The target, a response regulator homolog from Myxococcus xanthus: GSHMSKKILIVESDTALSATLRSALEGRGFTVDETTDGKGSVEQIRRDRPDLVVLAVDLSAGQNGYLICGKLKKDDDLKNVPIVIIGNPDGFAQFRKLKAHADEYVAKPVDADQLVERAGALIGFPE

The starting design, a 65-residue minibinder: MMSEEKKESLREMLEMIEEYFDEQGIPSSEISLDRKVKIVAPLFNESPDEIREEVEEVLEEMRRE

Backbone model:
């Protein structure tokens, strides 16, 4: 890890959960941004280049985080951005088989300490 | 309820599943509707019974195109 800030984008429609996760991640020194907009997040990621994306499966307006993960992993420019999926674990095993699978999976209800440790394992802690 | 956004999402997911099986040499025509529904359902946090009709509709549209 470098002394540069490590940036995490949270893509989650549940703003209370998102705020809880942001607070926990910021407590370990990460710089955290949030969005509820699944489709818009792809271009936001391209623009802002976060070191990690935390991506909810169940998103508003009928959007599906597994599909957003697929779009990111198929994009030559973005495929190396680590992704942690958060959601109902029933789909994890099946999605993990697909070519465009995520890097880590955390079941809801989300244990914020567990999410923090998974983020640190993937991209290192800035402290 | 099958909004246009959900229909698009189901189509995209079914395409990813078809690519997975195609990479293993298994044509989509050999994959039963029942099996496709069972694979798709948990990815949308639904039961097979809840999503079956929607999957059927999308598959039919994909074949007409």
């Amino acid at each position: 890890g470098s002394h540069m800030s490590k940036k995490i984008l949270i893509v989650e429609s549940d703003t209370a959960l998102s705020a809880t996760l942001r607070s926990a991640l910021e407590g370990r020194g990460f710089t955290v941004d949030e969005t509820t907009d699944g489709k818009g997040s792809v271009e936001q990621i391209r623009r802002d280049r976060p070191d990690l994306v935390v991506l909810a499966v169940d998103l508003s307006a009928g959007q599906n985080g597994y599909l957003i993960c697929g779009k990111l992993k198929k994009d030559d420019d973005l495929k190396n951005v680590p992704i942690v999926i958060i959601g109902n674990p029933d789909g994890f095993a099946q999605f993990r088989k697909l070519k465009a699978h995520a890097d880590e999976y955390v079941a809801k209800p989300v244990d914020a300490d567990q999410l923090v440790e998974r983020a640190g394992a993937l991209i290192g802690f800035p402290e | 309820m099958m909004s246009e956004e959900k229909k698009e999402s189901l189509r995209e997911m079914l395409e990813m599943i078809e690519e997975y099986f195609d990479e293993q040499g298994i044509p989509s025509s050999e994959i039963s509707l029942d099996r496709k529904v069972k694979i798709v359902a948990p990815l949308f946090n639904e039961s097979p019974d809840e999503i079956r009709e929607e999957v059927e509709e999308v598959l039919e549209e994909m074949r007409r195109e």

The site combines nonpolar target side chains, Tyr66, Leu67, Phe95 and Leu98, with several lysines and the polar groups of Asn64, Asn88, Asp90 and Gln94. The binder's first helix lies against the two target leucines, while its second helix and the following loop meet target Tyr66, Gln94, Phe95 and Asn88. All structures and binding effects described here are computed, not measured.

The first step puts glutamine in place of Glu12 and proline in place of Glu19 in the binder's first helix, and predicted binding is essentially unchanged. Gln12 still rests on target Leu67, but the salt bridge from position 19 to target Lys74 disappears, as does binder Met16's contact with target Leu98. That bridge may be dispensable. The starting design remains the incumbent, the best so far and the basis for the next step.

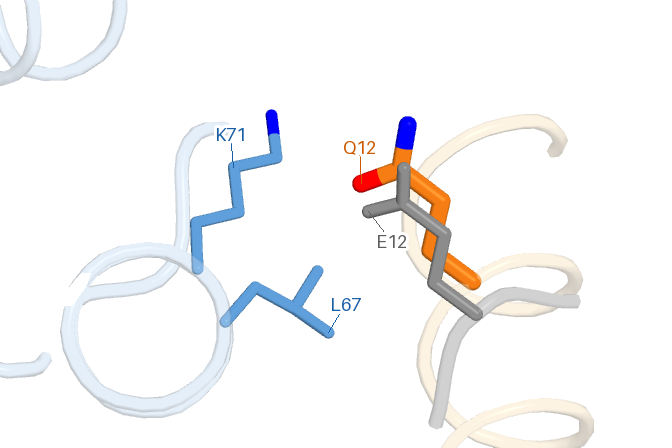
Glutamine in place of binder Glu12 near target Leu67 and Lys71, with the old side chain gray, the new one orange and target residues blue. Throughout, dashed lines are the polar contacts of just the one model drawn; some don't hold up in repeat predictions, and the text doesn't count them.

With glutamine in place of Glu5 and tryptophan in place of Tyr20, the binder comes out about level in the prediction. Both first-helix positions keep their packing partners, Trp20 adds a hydrogen bond to the backbone of target Lys97, and binder Glu12 pairs with target Lys71. The extra contacts bring no evident advantage, and neither substitution is kept.

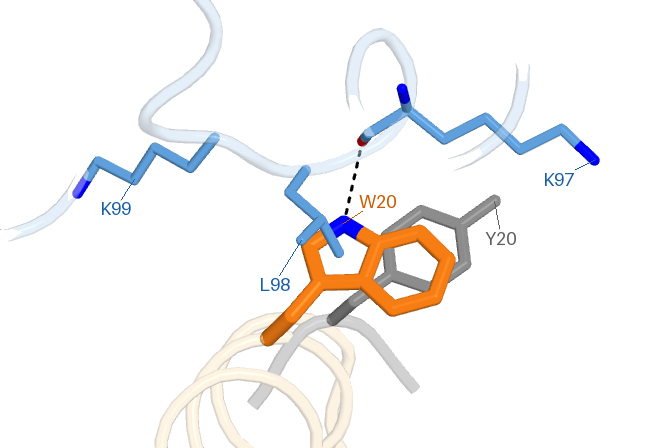
Tryptophan in place of binder Tyr20, with target Lys97, Leu98 and Lys99.

Glycine in place of Glu5 and methionine in place of Ile39, one in each interface helix, are predicted to strengthen binding greatly. Gly5 only grazes target Ala61 and Gly62, and Met39 inherits the contact with target Gln94. Elsewhere, binder Glu12, Ile17 and Tyr20 engage target Lys71, Leu98 and Lys99 respectively, while binder Glu23 loses its salt bridge to Lys99. Removing a side chain may let the first helix settle better, although neither substitution is tested alone. This design becomes the incumbent.

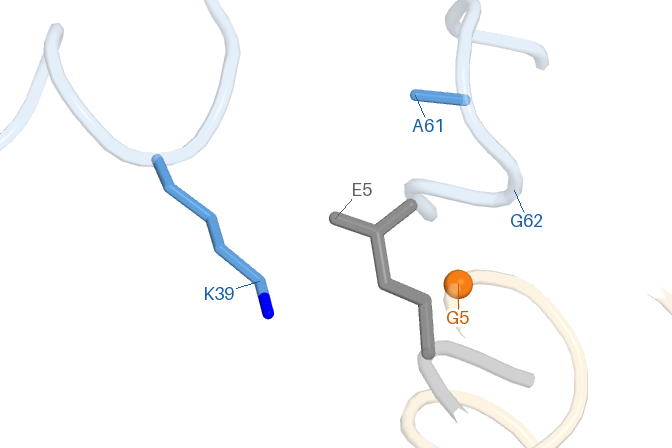
Glycine in place of binder Glu5, with target Lys39, Ala61 and Gly62.

Glutamine in place of Glu19 and glutamate in place of Leu43 leave the binder far behind in the prediction, with no reliable placement on the target. In the incumbent, Leu43 nestles against target Tyr66, Gln94 and Phe95. Burying a charge there is the likelier fault, since Glu19 has already been replaced without apparent cost.

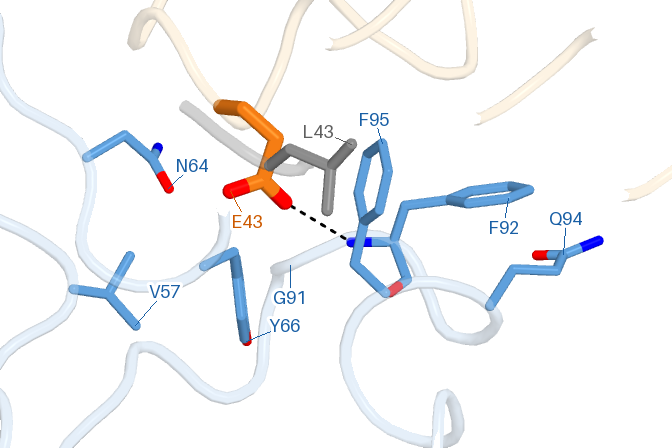
Glutamate in place of binder Leu43, with target residues including Tyr66, Gln94 and Phe95.

Isoleucine in place of Ser9 and serine in place of Phe44 are predicted to weaken binding sharply. Binder Ser9's hydrogen bond to the backbone of target Gly62 gives way to packing against Gly62 and Leu67. On the second helix, the small serine scarcely reaches target Asn64, where the ring had rested. Either loss could be responsible.

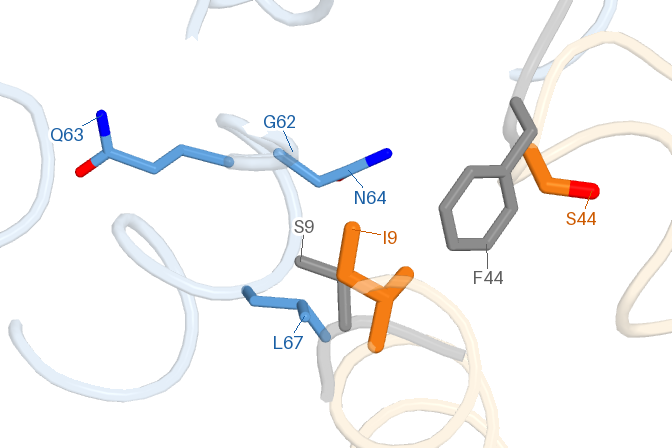
Isoleucine in place of binder Ser9 and serine in place of Phe44, with target Gly62, Gln63, Asn64 and Leu67.

A binder with arginine in place of Lys6 and valine in place of Met16, both in the first helix, comes out ahead in the prediction. Arginine, like lysine, only brushes target Ala61 and Gly62. Valine touches target Leu98 less than methionine does, and binder Met39 leaves target Gln94. The contacts do not explain the gain, but both substitutions pass into the new incumbent.

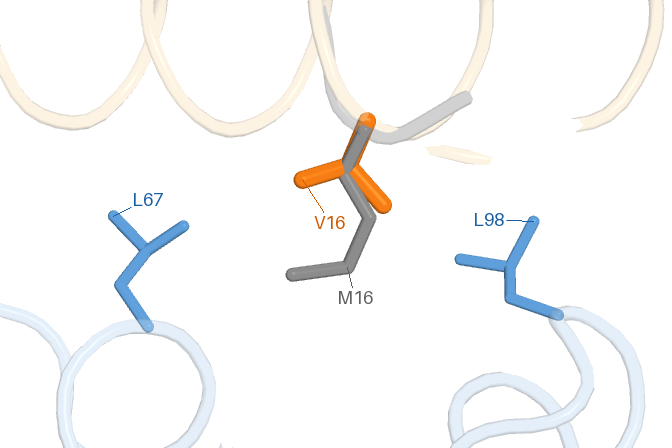
Valine in place of binder Met16, with target Leu67 and Leu98.

The next step, methionine in place of Arg6 and valine in place of Ile17, falls far behind in the prediction. Position 6 stays peripheral but loses its charge, and the shorter Val17 no longer holds target Leu98. Binder Tyr20 and Pro42 also part from target Lys99 and Asp90. A new salt bridge from binder Glu8 to target Lys39 apparently cannot compensate.

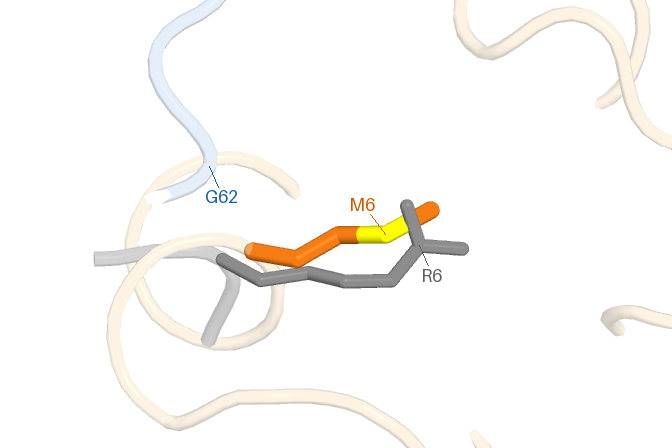
Methionine in place of binder Arg6, with target Gly62.

Predicted binding holds steady with tyrosine in place of Phe44 and glutamine in place of Asn45, where the binder's second helix ends. Tyrosine preserves the contact with target Asn64. The longer glutamine hydrogen-bonds to target Asp58 and the backbone of Asn88, and reaches Val57 and Gly87. New polar bonds may only repay the cost of displacing water, and the incumbent stands.

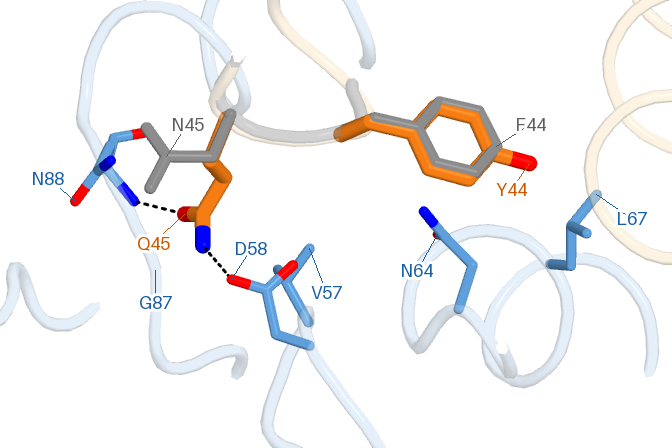
Tyrosine in place of binder Phe44 and glutamine in place of Asn45, with target residues including Asp58, Asn64 and Asn88.

Lysine in place of Tyr20 and phenylalanine in place of Leu43 are predicted to weaken binding greatly. Binder position 20 trades packing on target Leu98 and Lys99 for a hydrogen bond to the backbone of Lys97. Phe43 keeps leucine's partners and adds target Leu98, which binder Ile17 loses. Both a positive charge beside target lysines and crowding at position 43 are plausible causes.

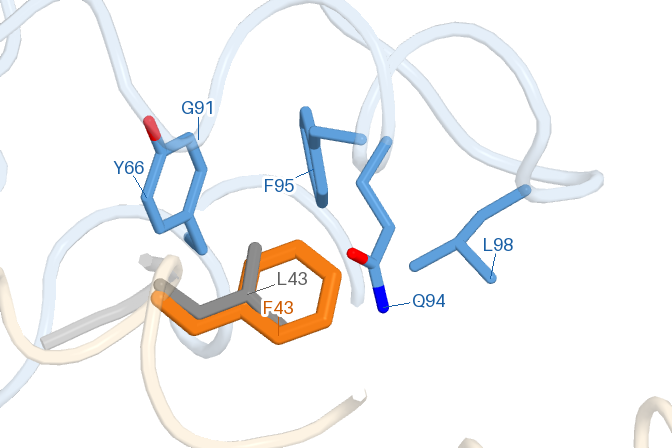
Phenylalanine in place of binder Leu43, with target Tyr66, Gly91, Gln94, Phe95 and Leu98.

With leucine in place of Pro42 and methionine in place of Leu43, the binder comes out behind in the prediction. Both second-helix positions retain their partners, and methionine extends to target Leu98. The contacts offer no clear reason, though exchanging rigid proline and branched leucine for more flexible residues may carry a cost.

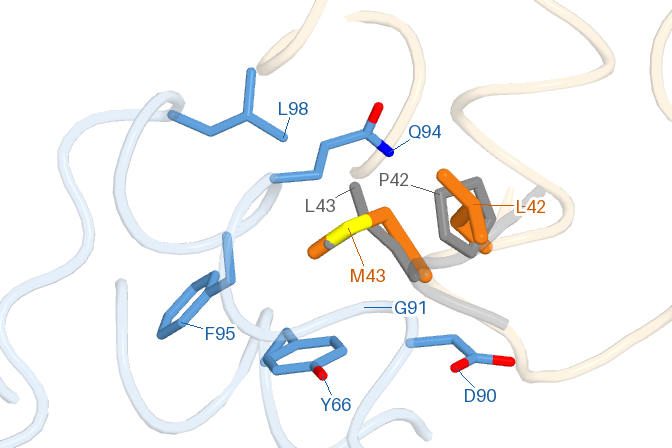
Leucine in place of binder Pro42 and methionine in place of Leu43, with target residues including Tyr66, Asp90 and Gln94.

Threonine in place of Ser3 and tryptophan in place of Met13 put the binder far behind in the prediction. Position 3, in a loop, remains marginal. Where Met13 rests on target Leu67, tryptophan also spreads over Tyr66, Phe95, Leu98 and Lys99 and hydrogen-bonds to Asn64. Its bulk may displace its neighbours, since binder Glu12, Tyr20 and Phe44 all lose contacts.

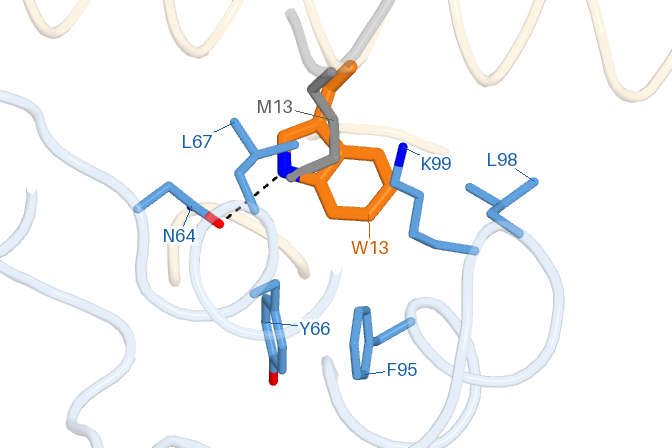
Tryptophan in place of binder Met13, with target residues including Asn64, Tyr66, Leu67 and Leu98.

Tryptophan in place of Phe44, paired with glutamine in place of Asn45, is predicted to weaken binding. The ring still meets target Asn64 and glutamine again bonds to target Asp58 and Asn88, but binder Ile17, Tyr20 and Pro42 lose contacts. Because the same glutamine is tolerated beside tyrosine, the larger ring is the probable cause.

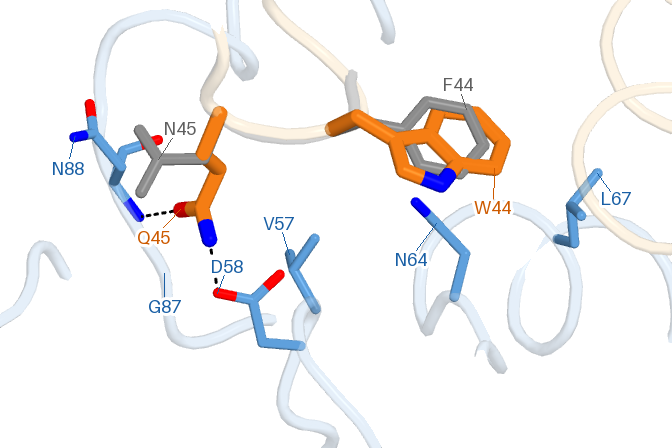
Tryptophan in place of binder Phe44 and glutamine in place of Asn45, with target residues including Asp58, Asn64 and Asn88.

A binder carrying threonine in place of Ile17 and alanine in place of Asn45 comes out behind in the prediction. Threonine, like valine earlier, fails to hold target Leu98. Alanine still touches target Asn88 but cannot supply asparagine's hydrogen bond. Both losses may contribute.

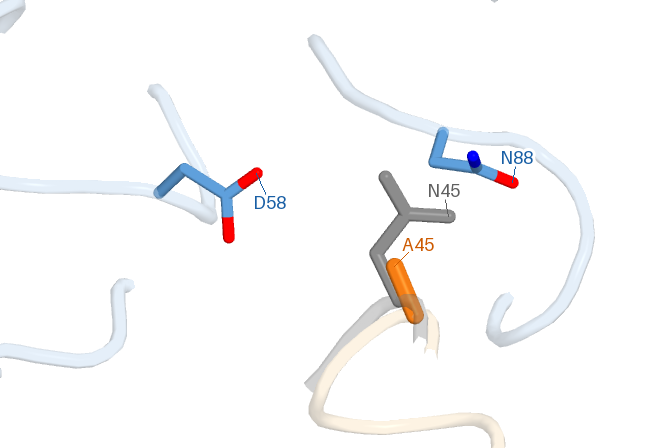
Alanine in place of binder Asn45, with target Asp58 and Asn88.

Leucine in place of Gly5 and serine in place of Arg6 are predicted to weaken binding substantially. Leucine presses on target Ala61 and serine skims Gly62, while binder Ile17 and Tyr20 release target Leu98 and Lys99. Those contacts arrived with Gly5, which suggests that bulk here shifts the first helix, although the lost charge may also matter.

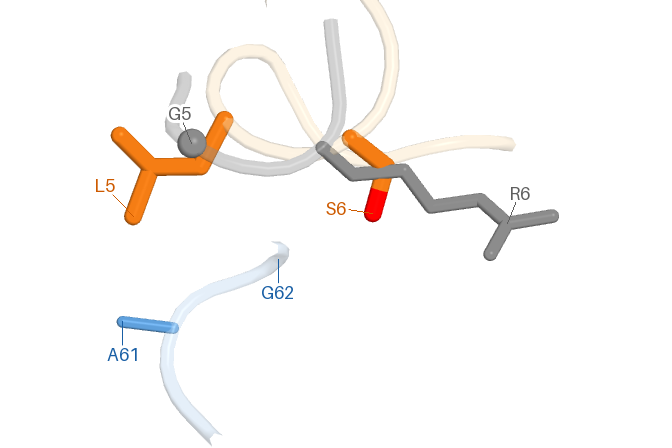
Leucine in place of binder Gly5 and serine in place of Arg6, with target Ala61 and Gly62.

With phenylalanine in place of Met13 and leucine in place of Pro42, the binder lands far behind in the prediction. Leu42 keeps proline's partners. Phe13 adds target Asn64 and Tyr66, but binder Phe44 loses Asn64 and binder Ile17 loses target Leu98. As with tryptophan, a ring at position 13 seems to gain contacts at its neighbours' expense.

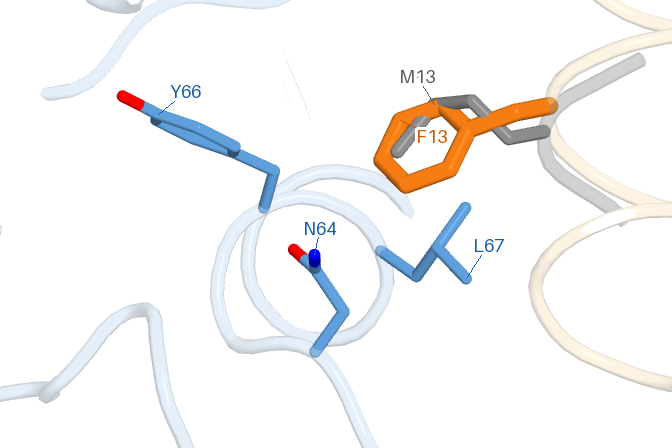
Phenylalanine in place of binder Met13, with target Asn64, Tyr66 and Leu67.

Alanine in place of Pro42 and methionine in place of Leu43 are predicted to weaken binding greatly. Met43 again reaches target Leu98, while alanine keeps target Gln94 but loses Asp90. The earlier pairing of Met43 with Leu42 suffers less, so reaching Asp90 from position 42 appears useful.

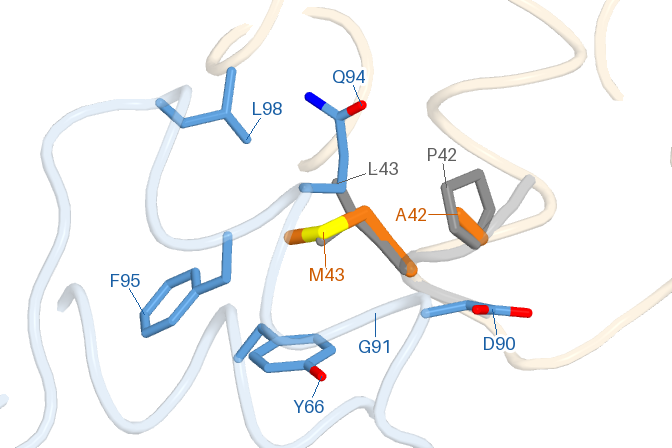
Alanine in place of binder Pro42 and methionine in place of Leu43, with target residues including Asp90, Gln94 and Leu98.

Isoleucine in place of Arg6 and glutamine in place of Leu43 come out far behind in the prediction, and the binder's position becomes uncertain. Set beside the glutamate result, this suggests that target Tyr66 and Phe95 disfavor a polar partner even when it is uncharged, though the loss of arginine may contribute.

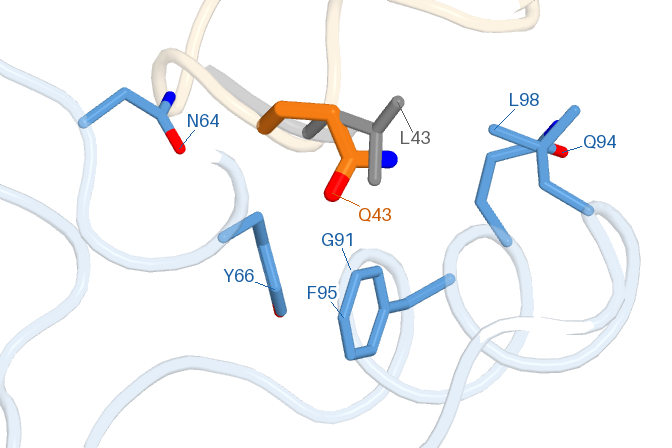
Glutamine in place of binder Leu43, laid onto the earlier design's pose, with target residues including Tyr66, Gln94 and Phe95.

The best design overall has glycine in place of Glu5, arginine in place of Lys6, valine in place of Met16 and methionine in place of Ile39. It comes out far ahead of the start in the prediction, with a confidently modelled interface.

Its sequence: MMSEGRKESLREMLEVIEEYFDEQGIPSSEISLDRKVKMVAPLFNESPDEIREEVEEVLEEMRRE

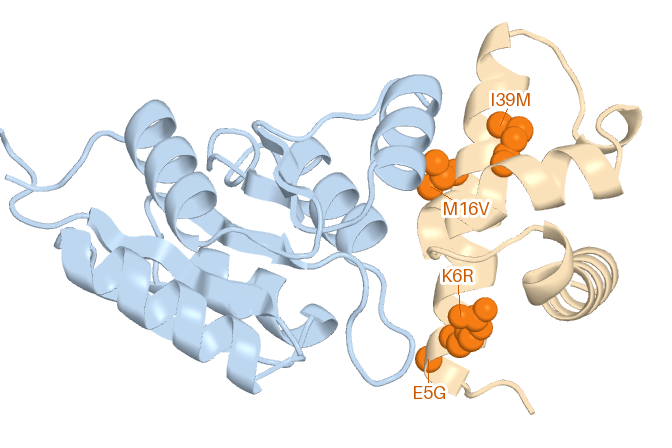
The final complex, with the target pale blue, the binder pale orange and side chains that differ from the start as orange spheres.

For this target, the predictions favor a nonpolar centre of moderately sized side chains. Binder Leu43 fits against target Tyr66, Gln94 and Phe95, with a backbone hydrogen bond to Asn64. Flexible Met13 covers target Leu67, Ile17 is long enough to reach target Leu98, and an aromatic residue at position 20 lies against the same leucine. Pro42 meets target Asp90 and Gln94, and phenylalanine or tyrosine at position 44 meets target Asn64.

Around this centre, the favored design bonds Ser9 to the backbone of target Gly62, an amide side chain at position 45 to target Asn88, and Glu12 to target Lys71. Glycine at position 5 and arginine at position 6 appear preferable despite their slight contact, though paired substitutions leave individual contributions uncertain. The predictions argue against polar residues at binder position 43, rings at 13, shorter side chains at 17, alanine at 42, and serine or tryptophan at 44. Added contacts alone are a poor guide, especially when they displace existing ones.